A lone phenylalanine, set on a helix among leucines and other small or nonpolar residues, was the only aromatic side chain at this site on a bacterial PTS EIIA type-4 domain-containing protein. The binder was a nanobody, numbered here sequentially along its chain. Every structure and every shift in binding below came from computation, and none was checked experimentally.

Target: MKRKFLIGSHGRLASGLQSSIDILAGMGQALETIDAYVDDSDYTSQIDDFIAGVAADEQGLIFTDLLGGSVNQKMVTAVMNSGKDNIFLITNSNLATLLSLVFLKPGEALTKDEIVTVINESQVQLVDLVPETNSEDDFFD

Starting nanobody: QVQLVESGGALVQPGGSLRLSCAASGFTGDIKAMRWYRQAPGKEREWVAGMLSIINLKSYEDSVKGRFTISRDDARNTVYLQMNSLKPEDTAVYYCNVYIRRDYWGQGTQVTVSS

This is the structural model for those sequences.
Amino acid sequence: MKRKFLIGSHGRLASGLQSSIDILAGMGQALETIDAYVDDSDYTSQIDDFIAGVAADEQGLIFTDLLGGSVNQKMVTAVMNSGKDNIFLITNSNLATLLSLVFLKPGEALTKDEIVTVINESQVQLVDLVPETNSEDDFFD
Amino acid sequence: QVQLVESGGALVQPGGSLRLSCAASGFTGDIKAMRWYRQAPGKEREWVAGMLSIINLKSYEDSVKGRFTISRDDARNTVYLQMNSLKPEDTAVYYCNVYIRRDYWGQGTQVTVSS
């Protein structure tokens, strides 16, 4: 089962994420991108074309930059208006989540539970720069 | 020149185990992604397992999940596929794929699972 990917963002974050995925995994060509608001062009037709291009036996994954932002809202509206149930929309997107979802199980659909698991495992994290005392290190020789 | 040499393919009984190896040489830089594919007679090549090094992500086709394990040895530039609980449906030529700056393919190694 083929998966199709669209990234939409304010500014060039979408094409930047595509570039990074290509460097890291060689998979940038698998992603369609919308760098919204870099000029006065109307990108809503590209959203509609992507959605129309997801066949009933395919899966669409749409990524946006900010929950509730205008790009996210336009994607939500377009997916809802399509009536399709094979398109998933992810927001507050980061590189780790994108890499994981693009790389996993090529040629196979992901379930909602699998997508949620990946999201939960690829969250933005605060790096702990203070050495931790590991509980295993409490053991004596 | 980048070279990938697969080994470890054999004839094995159902329920048995094999470890495939893919030794990579002739390159500079890091192996960024590693994958195993397989092709049964008369079928298209299908993806089996993958590993993306930078985030230590491992992924498996549903039919092999829990039975197969992909891994690597950085010191030897070698990618492995540990295959446990082998079934006749696992019979195929197994191909190693690595991404460095582009994709490179091995020649394949035959795995046959039969009584």

That phenylalanine was the target's Phe103. The nanobody's CDR2 lay against it, while CDR1 and CDR3 reached target residues Asp22 to Gly26. All substitutions were in the nanobody, and each mutant was built on and compared with the current lead, initially the starting sequence.

## Leu52Val and Tyr99Val

Leu52 in CDR2 rested on target Ala25, Leu99 and Phe103. Tyr99 in CDR3 touched target Ala25 and Gly26 and hydrogen-bonded to the Asp22 backbone. This mutant was expected to be a far weaker binder. No reliable complex emerged, perhaps because two short valines left gaps.

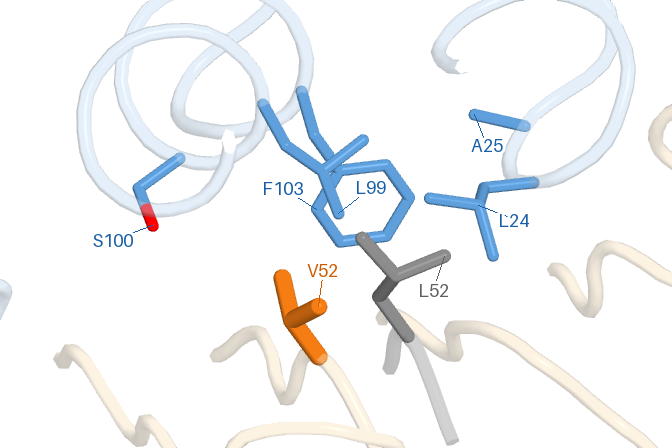
Leu52Val near target Ala25, Leu99 and Phe103, with the old side chain gray, the new one orange and target residues blue. Throughout, dashed lines are the polar contacts of just the one model drawn; some don't hold up in repeat predictions, and the text doesn't count them.

## Leu57Gln and Tyr99Thr

Leu57 in CDR2 lay against target Ser100, Phe103 and Leu104, while Tyr99 covered target Ala25 and Gly26. The calculation strongly disfavored the pair. The binding mode became uncertain, plausibly because both substitutions gave up nonpolar surface.

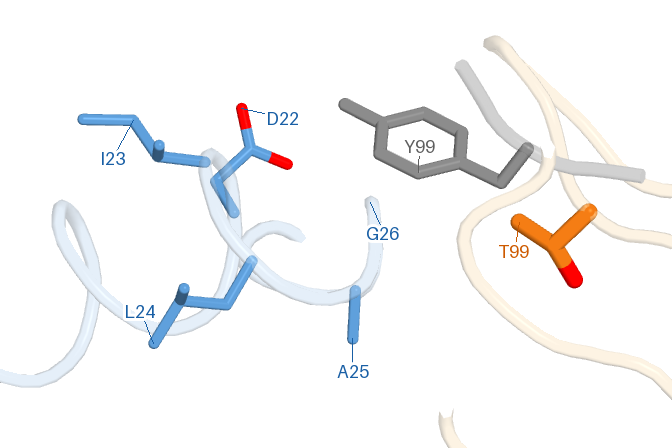
Tyr99Thr beside target Asp22 to Gly26.

## Gly50Ala, Leu52Tyr and Ile54Leu

Within CDR2, Gly50 grazed target Phe103, Leu52 pressed against it, and Ile54 met target Leu24. The modelled interaction got much weaker. No dependable pose was found, and crowding around the phenylalanine was one possible cause.

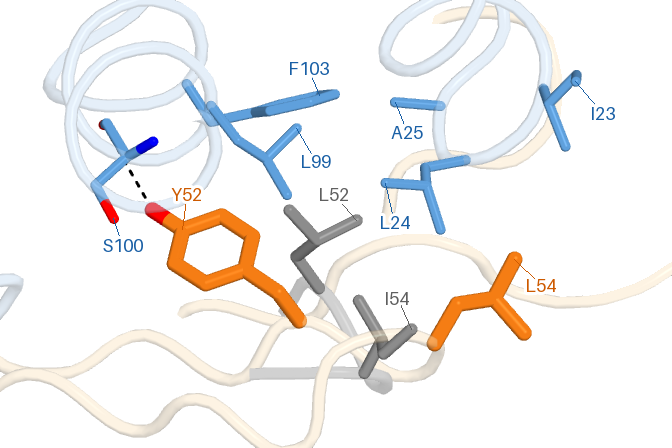
Leu52Tyr and Ile54Leu near target Leu24, Leu99 and Phe103.

## Tyr99Phe and Arg101Thr

Tyr99 donated a hydrogen bond to the target's Asp22 backbone, whereas its CDR3 neighbor Arg101 had no lasting contact. The substitutions were expected to enhance affinity, and this mutant became the current lead.

Phe99 lacked that bond but covered target Leu24 as well as Ala25 and Gly26, and Thr101 stayed clear of the target. Elsewhere, binder Ala33 gained contact with target Phe103, and binder Arg35 lost a hydrogen bond to the target's Ala25 backbone. The ring apparently mattered more than its hydroxyl, though either substitution could have supplied the gain.

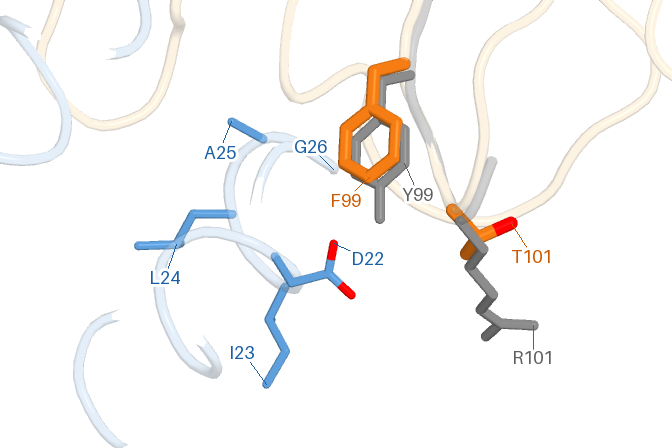
Tyr99Phe and Arg101Thr, with target Asp22 to Gly26.

## Ser59Tyr and Phe99Leu

Ser59 in CDR2 touched target Leu104 and hydrogen-bonded to the Lys105 backbone, while Phe99 spanned target Leu24 to Gly26. A large drop in affinity was predicted. There was no trustworthy pose; tyrosine may have been too long for serine's bond, or leucine a poor replacement for a flat ring.

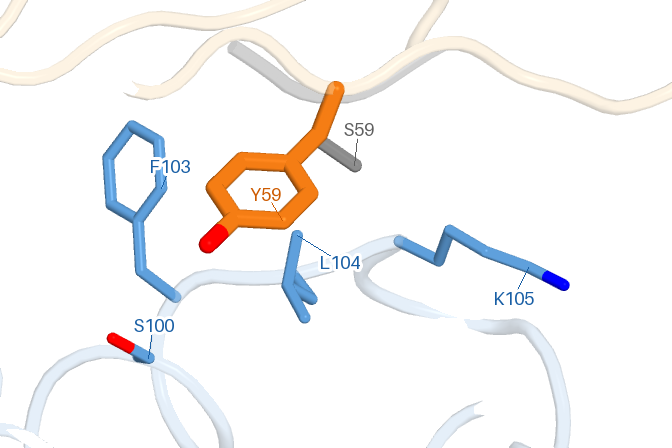
Ser59Tyr laid onto the earlier pose, near target Leu104 and Lys105.

## Ala33Leu, Met51Pro and Leu57Met

Ala33 in CDR1 and Leu57 both leaned on target Phe103, which Met51 in CDR2 only brushed. The trio was heavily disfavored by the calculation. No convincing complex formed. Proline could have distorted the backbone leading into CDR2, but its effect was not separable.

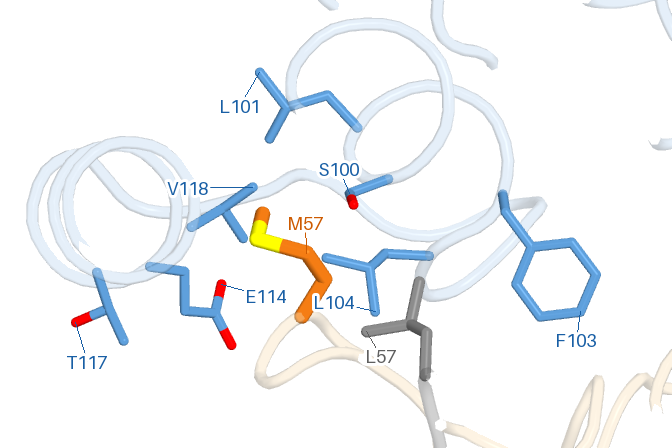
Leu57Met laid onto the earlier pose, near target Ser100, Phe103 and Leu104.

## Leu57Lys and Ser59Lys

Leu57 and Ser59 shared target Leu104, and the serine also bonded to the Lys105 backbone. The double lysine mutant was expected to bind far more weakly. It had no reliable placement, possibly because it brought two positive charges to a nonpolar patch beside a target lysine.

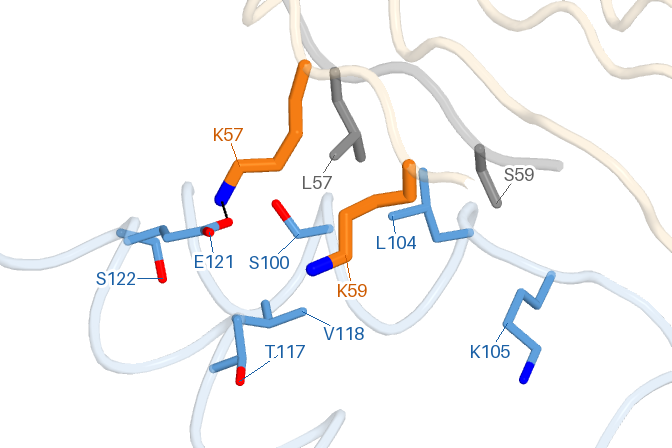
Leu57Lys and Ser59Lys near target Ser100, Leu104 and Lys105.

## Asp30Pro and Thr101Gly

Neither Asp30 in CDR1 nor Thr101 in CDR3 held a steady contact. The modelled interaction got weaker. The new residues also stayed off the target, although binder Ala33 lost its contact with target Phe103. The contacts explained little, but proline and glycine could both have altered loop shape.

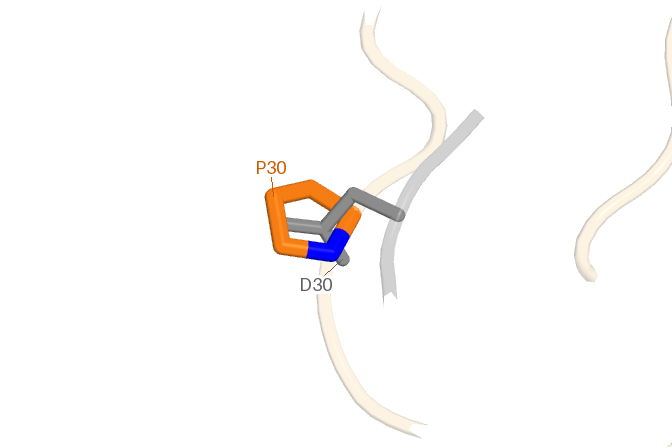
Asp30Pro, with no target residue close enough to draw.

## Gly50Leu and Phe99Leu

Gly50 sat at the edge of target Phe103, and Phe99 lay over target Leu24 to Gly26. These substitutions were expected to reduce affinity sharply. The pose was unresolved, so added bulk at binder position 50 and the missing ring both remained suspects.

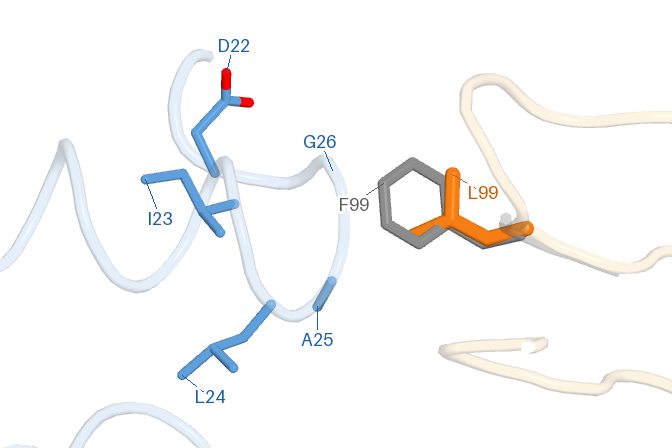
Phe99Leu laid onto the earlier pose, beside target Asp22 to Gly26.

## Arg35His and Leu52Trp

Arg35 in CDR1 skimmed target Ala25, Met27 and Phe103, while Leu52 nestled against target Leu99 and Phe103. The calculation strongly disfavored this mutant, and no credible pose resulted. With valine, tyrosine and tryptophan all in poorly scoring mutants, binder position 52 seemed to suit leucine's size, though none was tested alone.

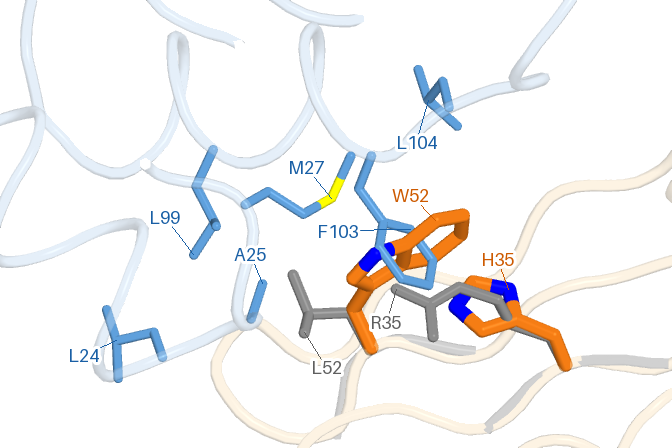
Leu52Trp and Arg35His laid onto the earlier pose, near target Ala25, Met27, Leu99 and Phe103.

## Ile54Val and Leu57Tyr

Ile54 lightly touched target Leu24 and Leu99, and Leu57 covered target Ser100, Phe103 and Leu104. Predicted affinity fell steeply.

Val54 kept the same faint contacts. Tyr57 retained target Leu104 and reached Val118 but left Ser100 and Phe103, and binder Ser59 lost its hydrogen bond. The larger ring probably did not fit leucine's niche.

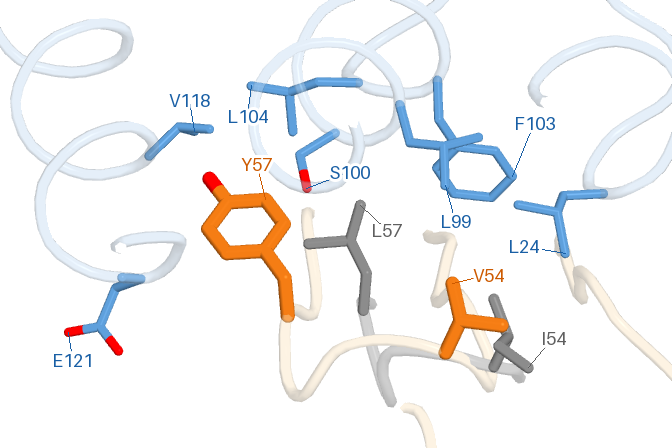
Leu57Tyr and Ile54Val, with target Leu24, Phe103, Leu104 and Val118.

## Gly50Ile and Leu57Trp

Gly50 had marginal contact with target Phe103, while Leu57 sat against Phe103 and Leu104. The mutant was expected to be a much weaker binder.

Ile50 took over both those target residues, while Trp57 touched target Ser100, Val118 and Glu121, hydrogen-bonding to the Glu121 backbone. The nanobody shifted, gaining some contacts but losing the bond from its Lys32 to the target's Ile23 backbone. The extra bulk seemed to have displaced it.

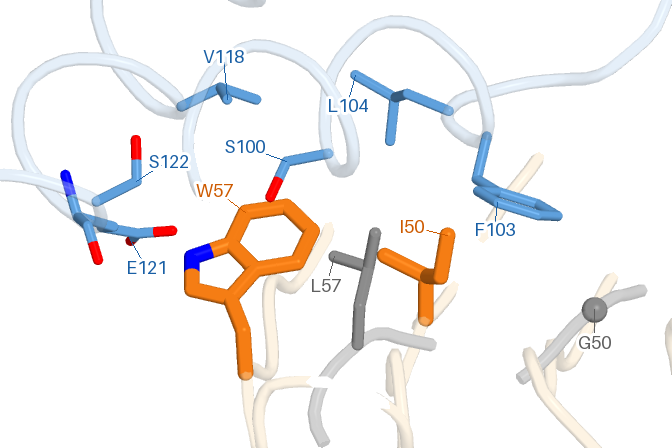
Leu57Trp and Gly50Ile near target Phe103, Leu104, Val118 and Glu121.

## Lys32Met, Ile55His and Ser59Ile

Lys32 in CDR1 and Ser59 hydrogen-bonded to the target backbone at Ile23 and Lys105, respectively. Ile55 in CDR2 rested on target Leu99 and Ser100. The modelled interaction weakened greatly, with no well-defined pose. Removing two hydrogen-bonding side chains while making a nonpolar contact more polar was a plausible cause.

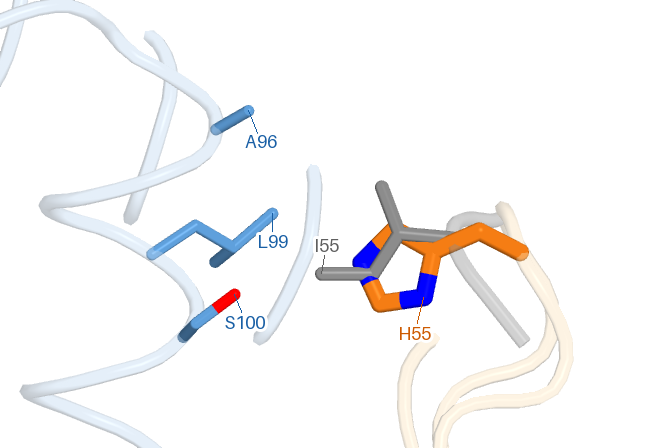
Ile55His laid onto the earlier pose, near target Ala96, Leu99 and Ser100.

## Ile54Val and Ile55Leu

Ile54 only grazed target Leu24 and Leu99, while Ile55 lay on target Leu99 and Ser100. The calculation favored this pair, which was carried forward in the current lead.

Val54 settled onto target Leu24, and Leu55 kept isoleucine's contacts. Binder Arg35 and Leu52 regained target Ala25 and binder Glu61 met target Glu108, though binder Ala33 slipped off target Phe103. Modest reshaping may have seated the loop better. Val54's presence here also pointed to Tyr57 as the liability in their earlier pairing.

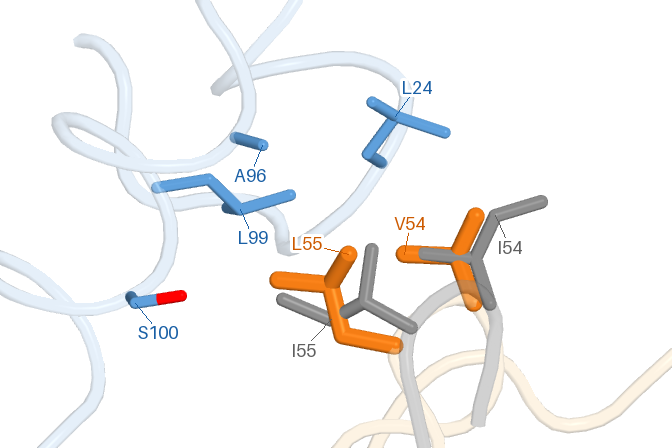
Ile55Leu and Ile54Val near target Leu24, Leu99 and Ser100.

## Gly50Phe and Met51Tyr

Both original residues made only glancing contact with target Phe103. Their replacement was expected to reduce affinity greatly. The nanobody adopted a different pose, with Phe50 on target Ser100, Phe103 and Leu104 and Tyr51 making no steady contact. The original arrangement probably had no room for a ring in glycine's place.

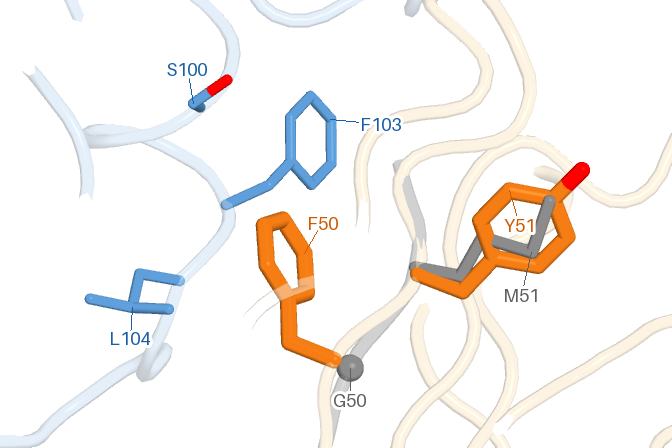
Gly50Phe and Met51Tyr near target Ser100, Phe103 and Leu104, with the old binder laid onto the new pose.

## Asp30Glu, Ala33Val and Lys58Arg

Asp30 had no stable contact, Ala33 now only brushed target Phe103, and Lys58 in CDR2 skimmed target Leu104. The modelled interaction got stronger, making this mutant the current lead.

Val33 packed against target Ala25, while Glu30 and Arg58 remained peripheral. Binder Arg35 and Leu52 lost their hold on target Ala25, and binder Leu55 left target Ser100. Valine may have filled a small nonpolar gap, but its contribution was not isolated.

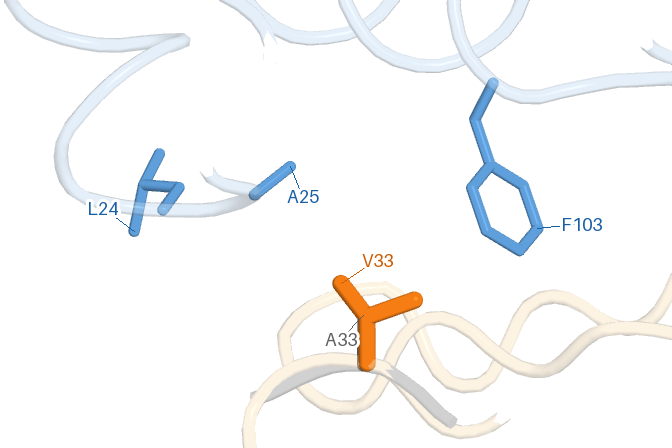
Ala33Val near target Leu24, Ala25 and Phe103.

## Val33Lys, Val54Leu and Phe99Ile

Val33 touched target Ala25, Val54 met target Leu24, and Phe99 covered target Ala25 and Gly26. A far weaker binder was predicted. No reliable complex was obtained, possibly because a charge entered this nonpolar cluster just as its ring was removed.

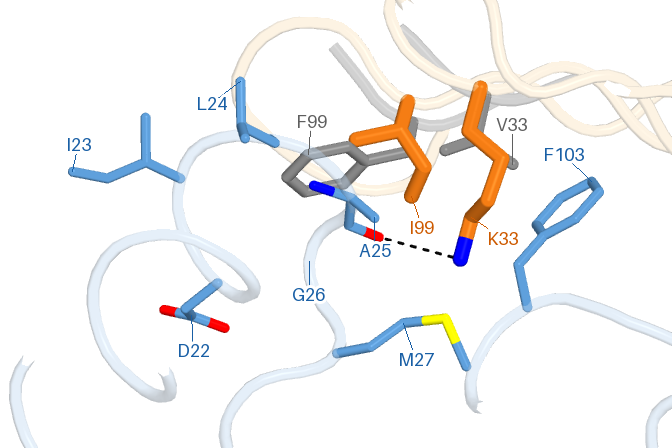
Val33Lys and Phe99Ile near target Leu24, Ala25, Gly26 and Phe103.

## Lys32Ile and Gly50Met

Lys32 hydrogen-bonded to the target's Ile23 backbone, and Gly50 bordered target Phe103. The calculation disfavored the pair by a wide margin.

Ile32 touched target Leu24 but lacked the bond, and Met50 lay on target Phe103 and Pro106. The salt bridge from binder Asp62 to target Lys105 also disappeared. The new nonpolar contacts apparently could not repay those polar losses.

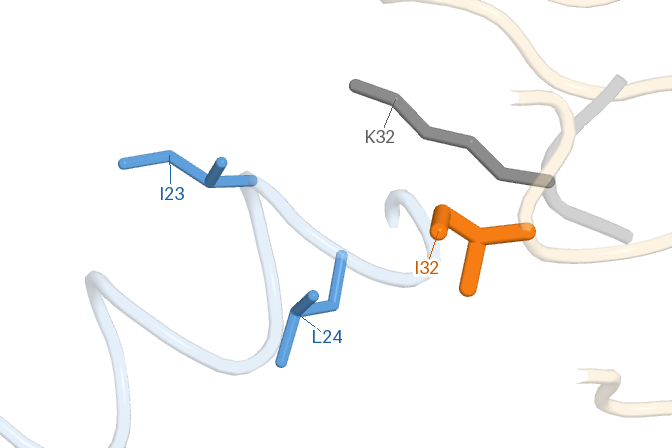
Lys32Ile beside target Ile23 and Leu24.

## What the predictions favored

The best design carried Asp30Glu, Ala33Val, Ile54Val, Ile55Leu, Lys58Arg, Tyr99Phe and Arg101Thr. It had a confidently modelled interface and was expected to bind far more strongly than the starting nanobody.

Final nanobody: QVQLVESGGALVQPGGSLRLSCAASGFTGEIKVMRWYRQAPGKEREWVAGMLSVLNLRSYEDSVKGRFTISRDDARNTVYLQMNSLKPEDTAVYYCNVFITRDYWGQGTQVTVSS

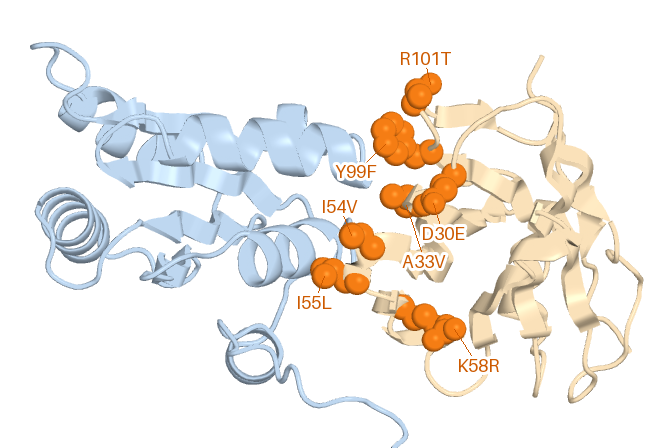
The final complex, with the target pale blue, the binder pale orange and side chains that differ from the start as orange spheres.

The predictions favored medium-sized aliphatic side chains, with binder Leu52, Leu55 and Leu57 covering target Leu99, Ser100, Phe103 and Leu104. Target Leu24 to Gly26 suited valines at binder positions 33 and 54 and an aromatic ring at 99. Binder Lys32 and Ser59 supplied hydrogen bonds to the target backbone. From the framework, Trp47 covered target Lys105 and Pro106, and Asp62 formed a salt bridge with Lys105.

Since substitutions always came in groups, the warnings were inferences: avoid anything larger than glycine at binder position 50, replacing the leucines at 52 and 57, losing the ring at 99, or removing the hydrogen-bonding side chains at 32 and 59. Overall, the calculation favored small, conservative adjustments over added bulk or charge on the nonpolar patch.